The target is a type II toxin-antitoxin system RelE/ParE family toxin from Planctomycetia, or possibly one domain of it: MFEYEWLEPILDKLTRIYVSLDVPSRDRMAGAVEGFNARLASEPLDVGESRVGGYRVAFVSVLMITFHVNLTTRRVRVTDVIRFGR

The starting binder is a 124-residue nanobody, numbered sequentially along its chain: QVQLVESGGGLVQAGGSLTLSCVASGRPVSKYTIGWFRQAPGKEREFVAAIQRLFGSTNYADSVKGRFTISRDDAKNTVYLQMNSLKPEETAVYYCAADSRSRSRPRPEYFDYWGQGTQVTVSS

The site combines a strand, where the target's E3, Y4, E5 and W6 lie, with a helical surface that includes E8, L11, D12, L14, Y18, A30 and V33. The binder's CDR3 loop runs along the strand, CDR2 covers the helices, and CDR1 reaches E8. All structures and outcomes here are computed predictions about the interface, not measurements. Each trial mutates the best design so far, the incumbent, and is compared with it.

## Trial 1: Histidine at 55

Q: What does F55→H do to predicted target engagement?

A: It probably weakens it greatly. The binder's F55, in CDR2, rests against the target's Y18, A30 and V33. Histidine keeps a flat ring but is smaller and more polar, which may suit this greasy patch poorly. The variant has no reliable modelled pose, so its contacts are unknown.

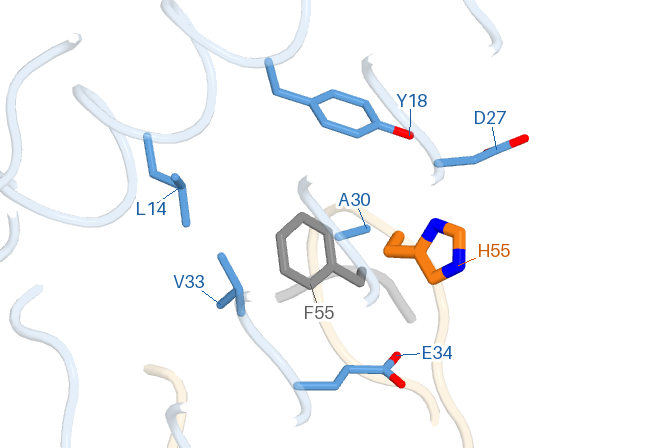
F55→H near the target's Y18, A30 and V33, with the old side chain gray, the new one orange and target residues blue. Throughout, dashed lines are the polar contacts of just the one model drawn; some don't hold up in repeat predictions, and the text doesn't count them.

## Trial 2: Isoleucine at 55

Q: Any binding penalty from F55→I?

A: Yes, a large predicted penalty. Isoleucine is hydrophobic, but shorter than phenylalanine and branched near the backbone. It may cover too little of the target's patch to anchor this particular design, though the binder cannot be placed with enough certainty to check.

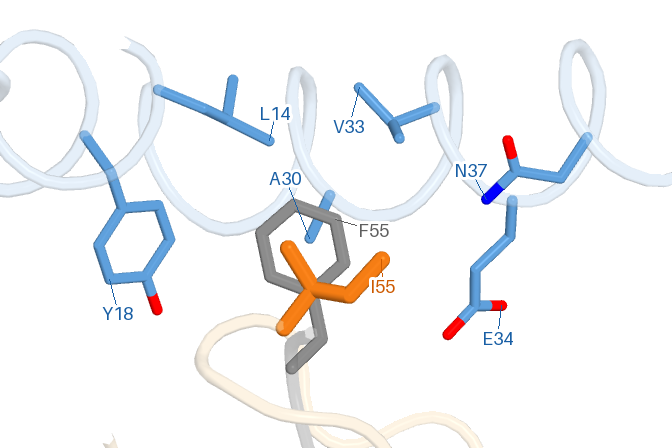
F55→I beside the target's Y18, A30 and V33.

## Trial 3: Positions 55 and 105

Q: Should the variant with F55→N and R105→M bind worse than the incumbent?

A: Yes, it is predicted to bind far worse. A small polar amide replaces the CDR2 ring, and CDR3 loses a positive charge next to the target's E3. No trustworthy pose emerges, and the two effects cannot be separated. The starting design stays.

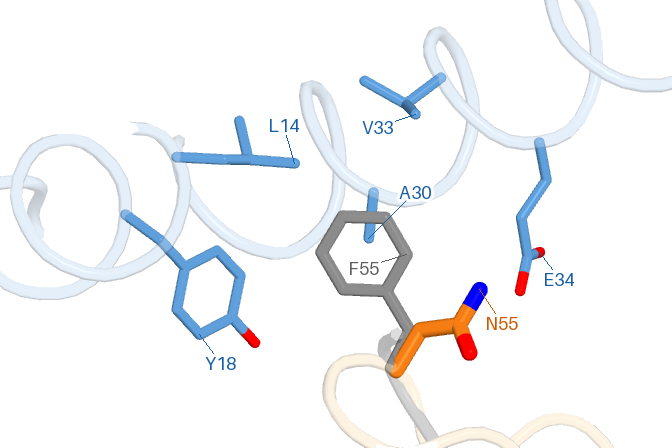
F55→N near the target's Y18, A30 and V33, with the variant laid onto the earlier design's pose.

## Trial 4: Positions 100 and 102

Q: How does the variant with S100→R and S102→E rank against the incumbent?

A: Above it in predicted binding, so both CDR3 mutations carry forward. The binder's S100 hydrogen-bonds to the target's E8, whereas R100 forms a salt bridge with it. E102 keeps serine's backbone hydrogen bond to W6 and its packing against W6 and L11. The new charge pair is a plausible source of the gain, but neither mutation is tested alone.

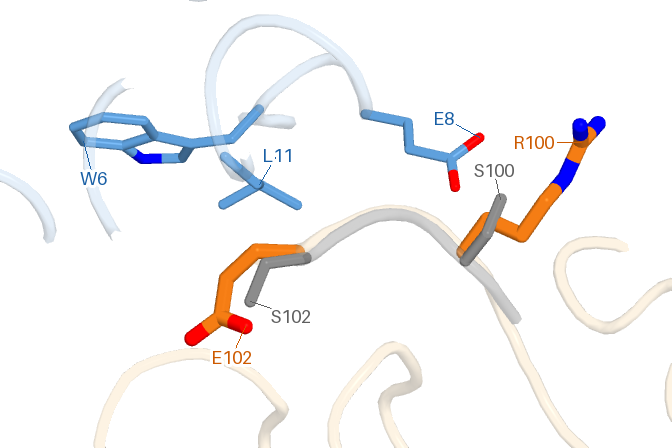
S100→R and S102→E with the target's W6, E8 and L11.

## Trial 5: Glycine at 102

Q: Is predicted binding increased, decreased or unchanged by E102→G?

A: Essentially unchanged, and E102 stays. Glycine gives up the packing against the target's W6 and L11 but keeps the backbone bond to W6, while the binder's F55 picks up the target's M29. This suggests that the glutamate side chain adds little overall.

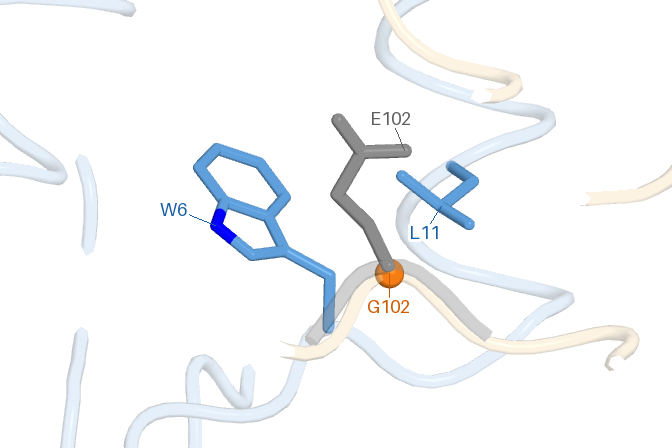
E102→G next to the target's W6 and L11.

## Trial 6: Positions 27 and 103

Q: Quick check on R27→I with R103→N: gain, loss or wash?

A: A predicted loss. In CDR1, I27 gives up the salt bridge to the target's E8 and finds no stable partner. In CDR3, N103 still touches E5 but cannot pair with its charge. Hydrogen bonds from the binder's S57 to E34 and Y110 to E3 also go. Removing positive charge from this acidic site probably hurts, though each mutation's share is unknown.

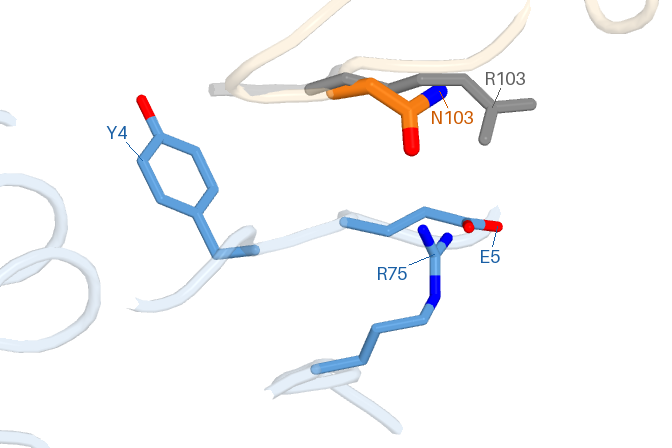
R103→N near the target's Y4, E5 and R75.

## Trial 7: Asparagine at 57

Q: What is the expected consequence of S57→N for target engagement?

A: Probably no real change, so S57 remains. Both serine and asparagine hydrogen-bond from CDR2 to the target's E34, and either small polar side chain seems adequate.

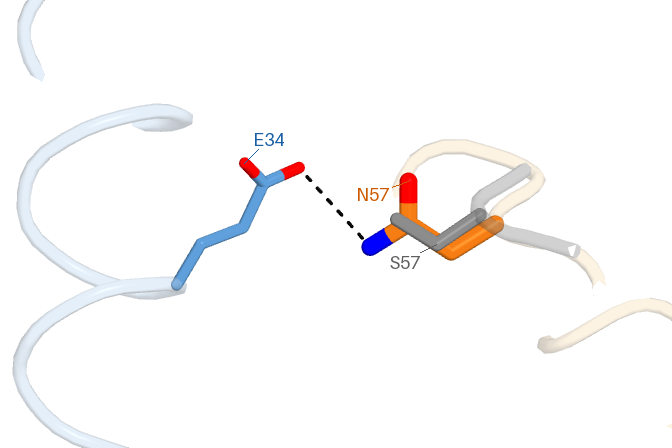
S57→N beside the target's E34.

## Trial 8: Asparagine at 101

Q: Does R101→N carry a binding penalty?

A: None; it is a large predicted bonus, and the variant becomes the incumbent. The binder's R101 forms a salt bridge with the target's E5 and touches L7, but also lies near the target's positive R77. N101 keeps the L7 contact and hydrogen-bonds to the backbone of E8.

A short, neutral amide plausibly seats the loop better while avoiding repulsion. The gain comes even though the binder's R27 loses E8, E102 loses its packing against W6, Y110 loses E3, and R107 approaches the target's like-charged R75.

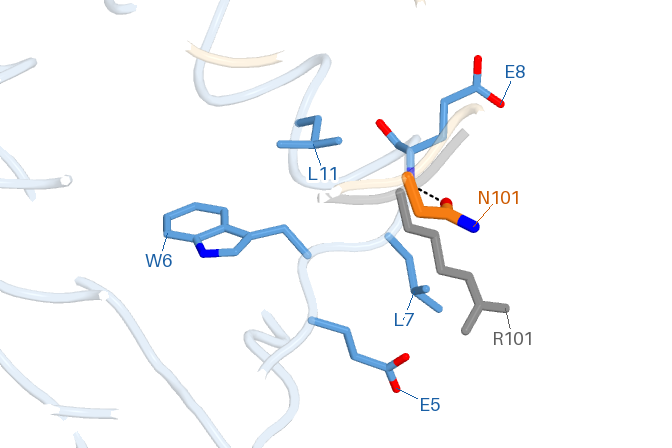
R101→N among the target's E5, L7 and E8.

## Trial 9: Valine at 102

Q: Should the E102→V variant bind worse than the incumbent?

A: No, it is expected to bind better, and V102 is kept. By now the side chain of the binder's E102 rests only on the target's L11. Valine nestles against both W6 and L11 and preserves the backbone bond to W6. A compact hydrocarbon probably suits these nonpolar neighbours better than an acid does. CDR2 adjusts too: L54 trades the target's L11 for T15, and F55 trades E34 for L14.

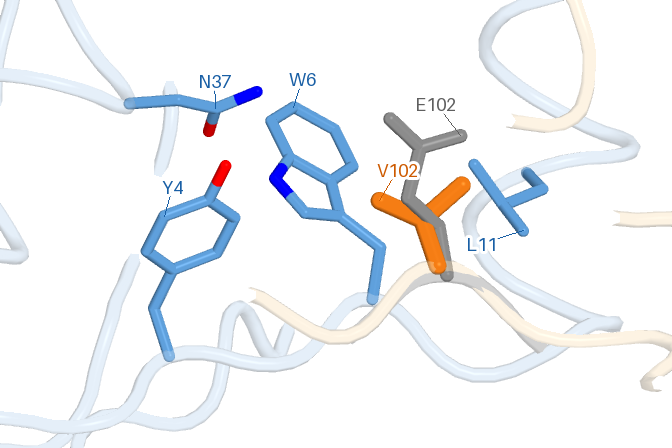
E102→V with the target's W6 and L11.

## Trial 10: Proline at 102

Q: Where does V102→P rank relative to the incumbent?

A: Far below it in predicted binding. Proline has no backbone NH to donate, and the backbone pairing with the target's W6 disappears. P102 still touches L11, but its backbone now bonds to Y4. The binder's N101 shifts from L7 to E5 and W6, and R100 loses E8. The loop appears to slip out of register along the strand.

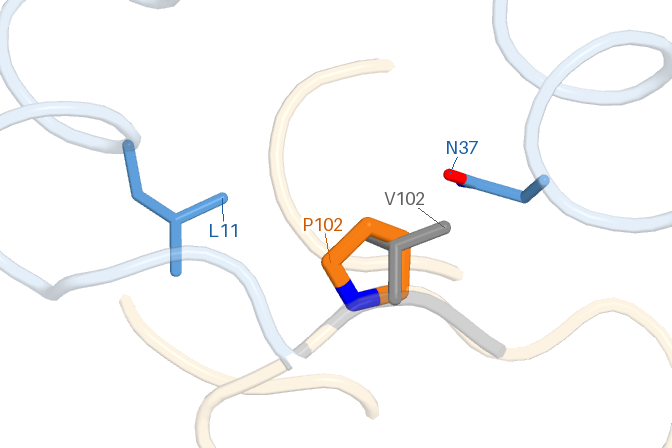
V102→P near the target's L11 and N37, with the old binder laid onto the new pose.

## Trial 11: Glutamine at 55

Q: Does F55→Q increase predicted binding, decrease it or leave it unchanged?

A: It decreases it. The incumbent's F55 spans the target's L14, Y18, A30 and V33, while glutamine reaches only A30. A flexible, polar side chain seems a poor cover for this hydrophobic patch.

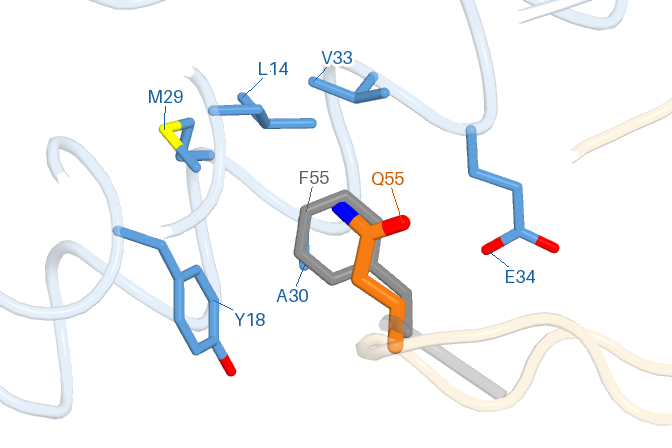
F55→Q facing the target's L14, Y18, A30 and V33.

## Trial 12: Positions 53 and 54

Q: R53→S together with L54→W: gain, loss or wash?

A: A loss, by prediction. In CDR2, R53 forms salt bridges with the target's E8 and D12 and lies against L11, whereas serine only grazes L11. W54 hydrogen-bonds to T15 but lacks leucine's contact with L14, and neighbouring F55 loses Y18. The missing charge, the added bulk or both could be responsible.

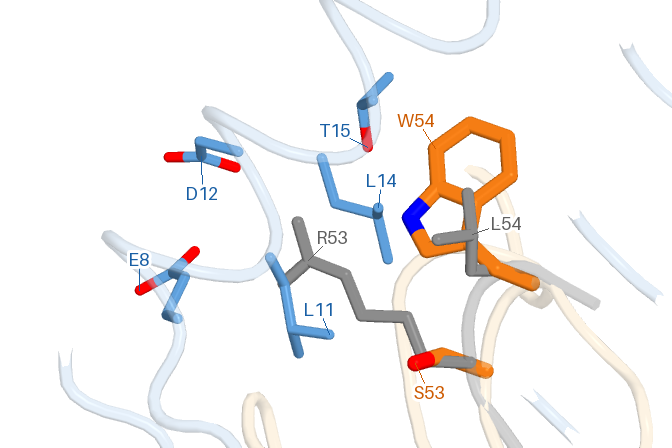
R53→S and L54→W along the target's E8, L11, D12, L14 and T15.

## Trial 13: Arginine at 101

Q: What should N101→R do to target engagement?

A: Probably weaken it sharply. Arginine regains the salt bridge to the target's E5 and still touches L7, but the hydrogen bond to E8's backbone is gone. The binder's Y110 also switches from the target's R75 to E3. This mirrors trial 8 and suggests that the backbone bond is worth more here than the charge pair.

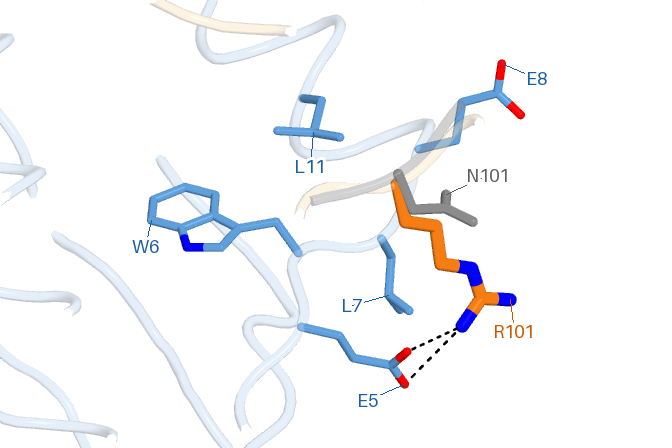
N101→R near the target's E5, L7 and E8.

## Trial 14: Positions 101 and 107

Q: Any binding penalty from N101→I with R107→N?

A: Yes, a heavy one is predicted. I101 lies against the target's E5, L7 and E8, but its side chain cannot hydrogen-bond. Further along CDR3, N107 drops the salt bridge to E3 and makes no lasting contact. The binder's F55 also loses L14, and Y110 loses R75. The result fits a preference for asparagine at 101, but either mutation could contribute.

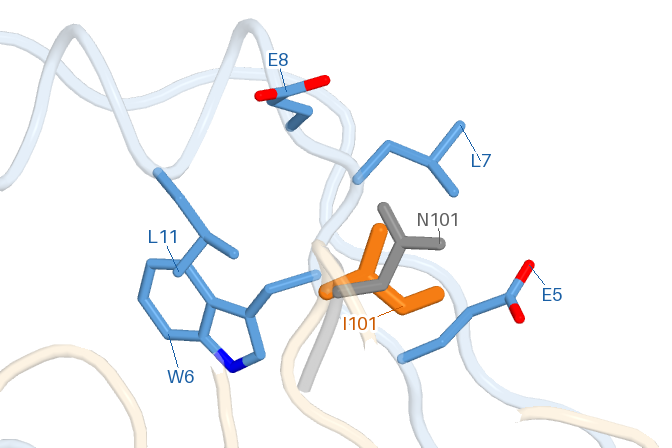
N101→I against the target's E5, L7 and E8.

## Trial 15: Positions 55 and 107

Q: Should the variant with F55→I and R107→Y bind worse than the incumbent?

A: No, it is predicted to bind about the same, and the incumbent stays. I55 keeps the target's A30 and V33 but loses L14 and Y18, and the binder's L54 takes over Y18. Y107 replaces the salt bridge to E3 with a hydrogen bond and packing, and removes the positive charge near the target's R75. The binder's Q52 gains a hydrogen bond to Y4, and S57 settles against E34.

Compare trial 2, where F55→I alone fares very badly. The remodelled CDR3, the new tyrosine or both may make isoleucine tolerable here.

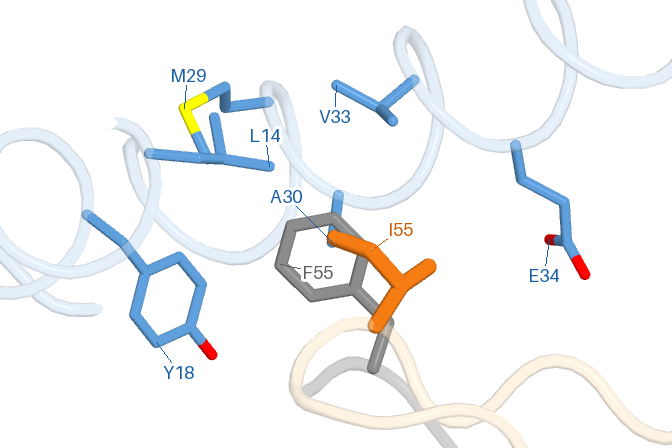
F55→I among the target's L14, Y18, A30 and V33.

## Trial 16: Positions 100 and 101

Q: How does the variant with R100→A and N101→R rank against the incumbent?

A: Far below it in predicted binding. A100 touches the target's E8 but forms no salt bridge. R101 pairs with E5, giving up L7 and the bond to E8's backbone. The binder's R53 also loses its bridge to E8, and F55 loses L14. Since N101→R is very costly alone, alanine's share is unclear.

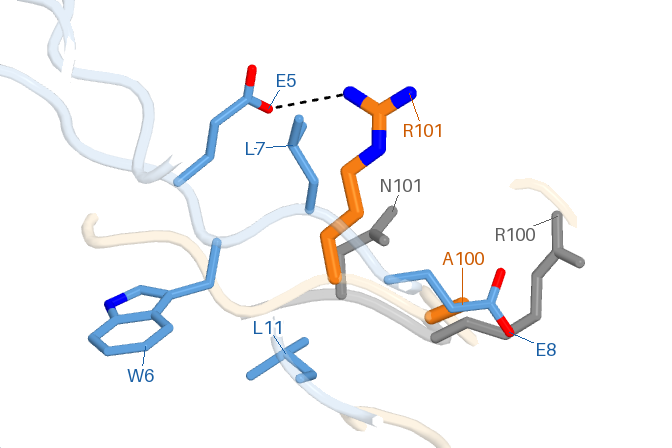
R100→A and N101→R with the target's E5, L7 and E8.

## What this target wants

The best design comes from trial 9. It carries S100→R, R101→N and S102→V, and is predicted to bind far better than the start, with a confidently modelled interface.

Its sequence is: QVQLVESGGGLVQAGGSLTLSCVASGRPVSKYTIGWFRQAPGKEREFVAAIQRLFGSTNYADSVKGRFTISRDDAKNTVYLQMNSLKPEETAVYYCAADRNVRSRPRPEYFDYWGQGTQVTVSS

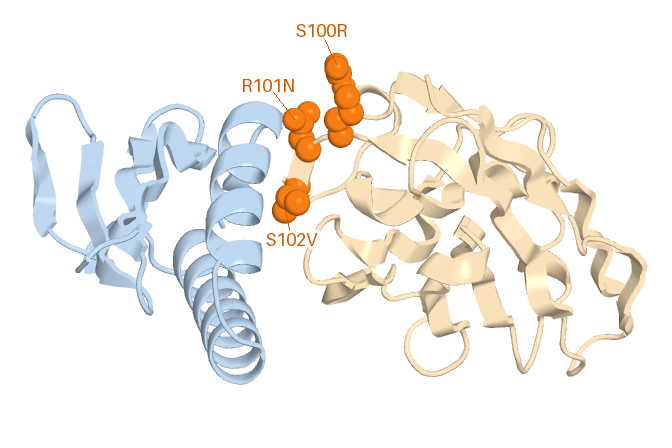
The whole final complex, with the target pale blue, the binder pale orange and the side chains that differ from the start as orange spheres.

The predictions favor a CDR3 that pairs backbone to backbone with the target's strand, through binder positions 102 and 104 opposite W6 and Y4. They prefer asparagine at 101, bonded to E8's backbone, and compact, hydrophobic valine at 102. Avoid arginine at 101 and proline at 102.

On the helices, they favor hydrophobic cover from the binder's L54 and F55. Every polar replacement tried at 55 fares worse, and isoleucine holds level only in the improved design alongside Y107. Position 57 accepts serine or asparagine.

The target's acidic E3, E5, E8 and D12 are met by binder arginines at 27, 53, 100, 103, 105 and 107. The predictions generally favor keeping these, although each is changed only alongside another mutation. Position 101 shows the limit of charge matching: there, a short neutral side chain that reaches the target's backbone is predicted to beat a salt bridge.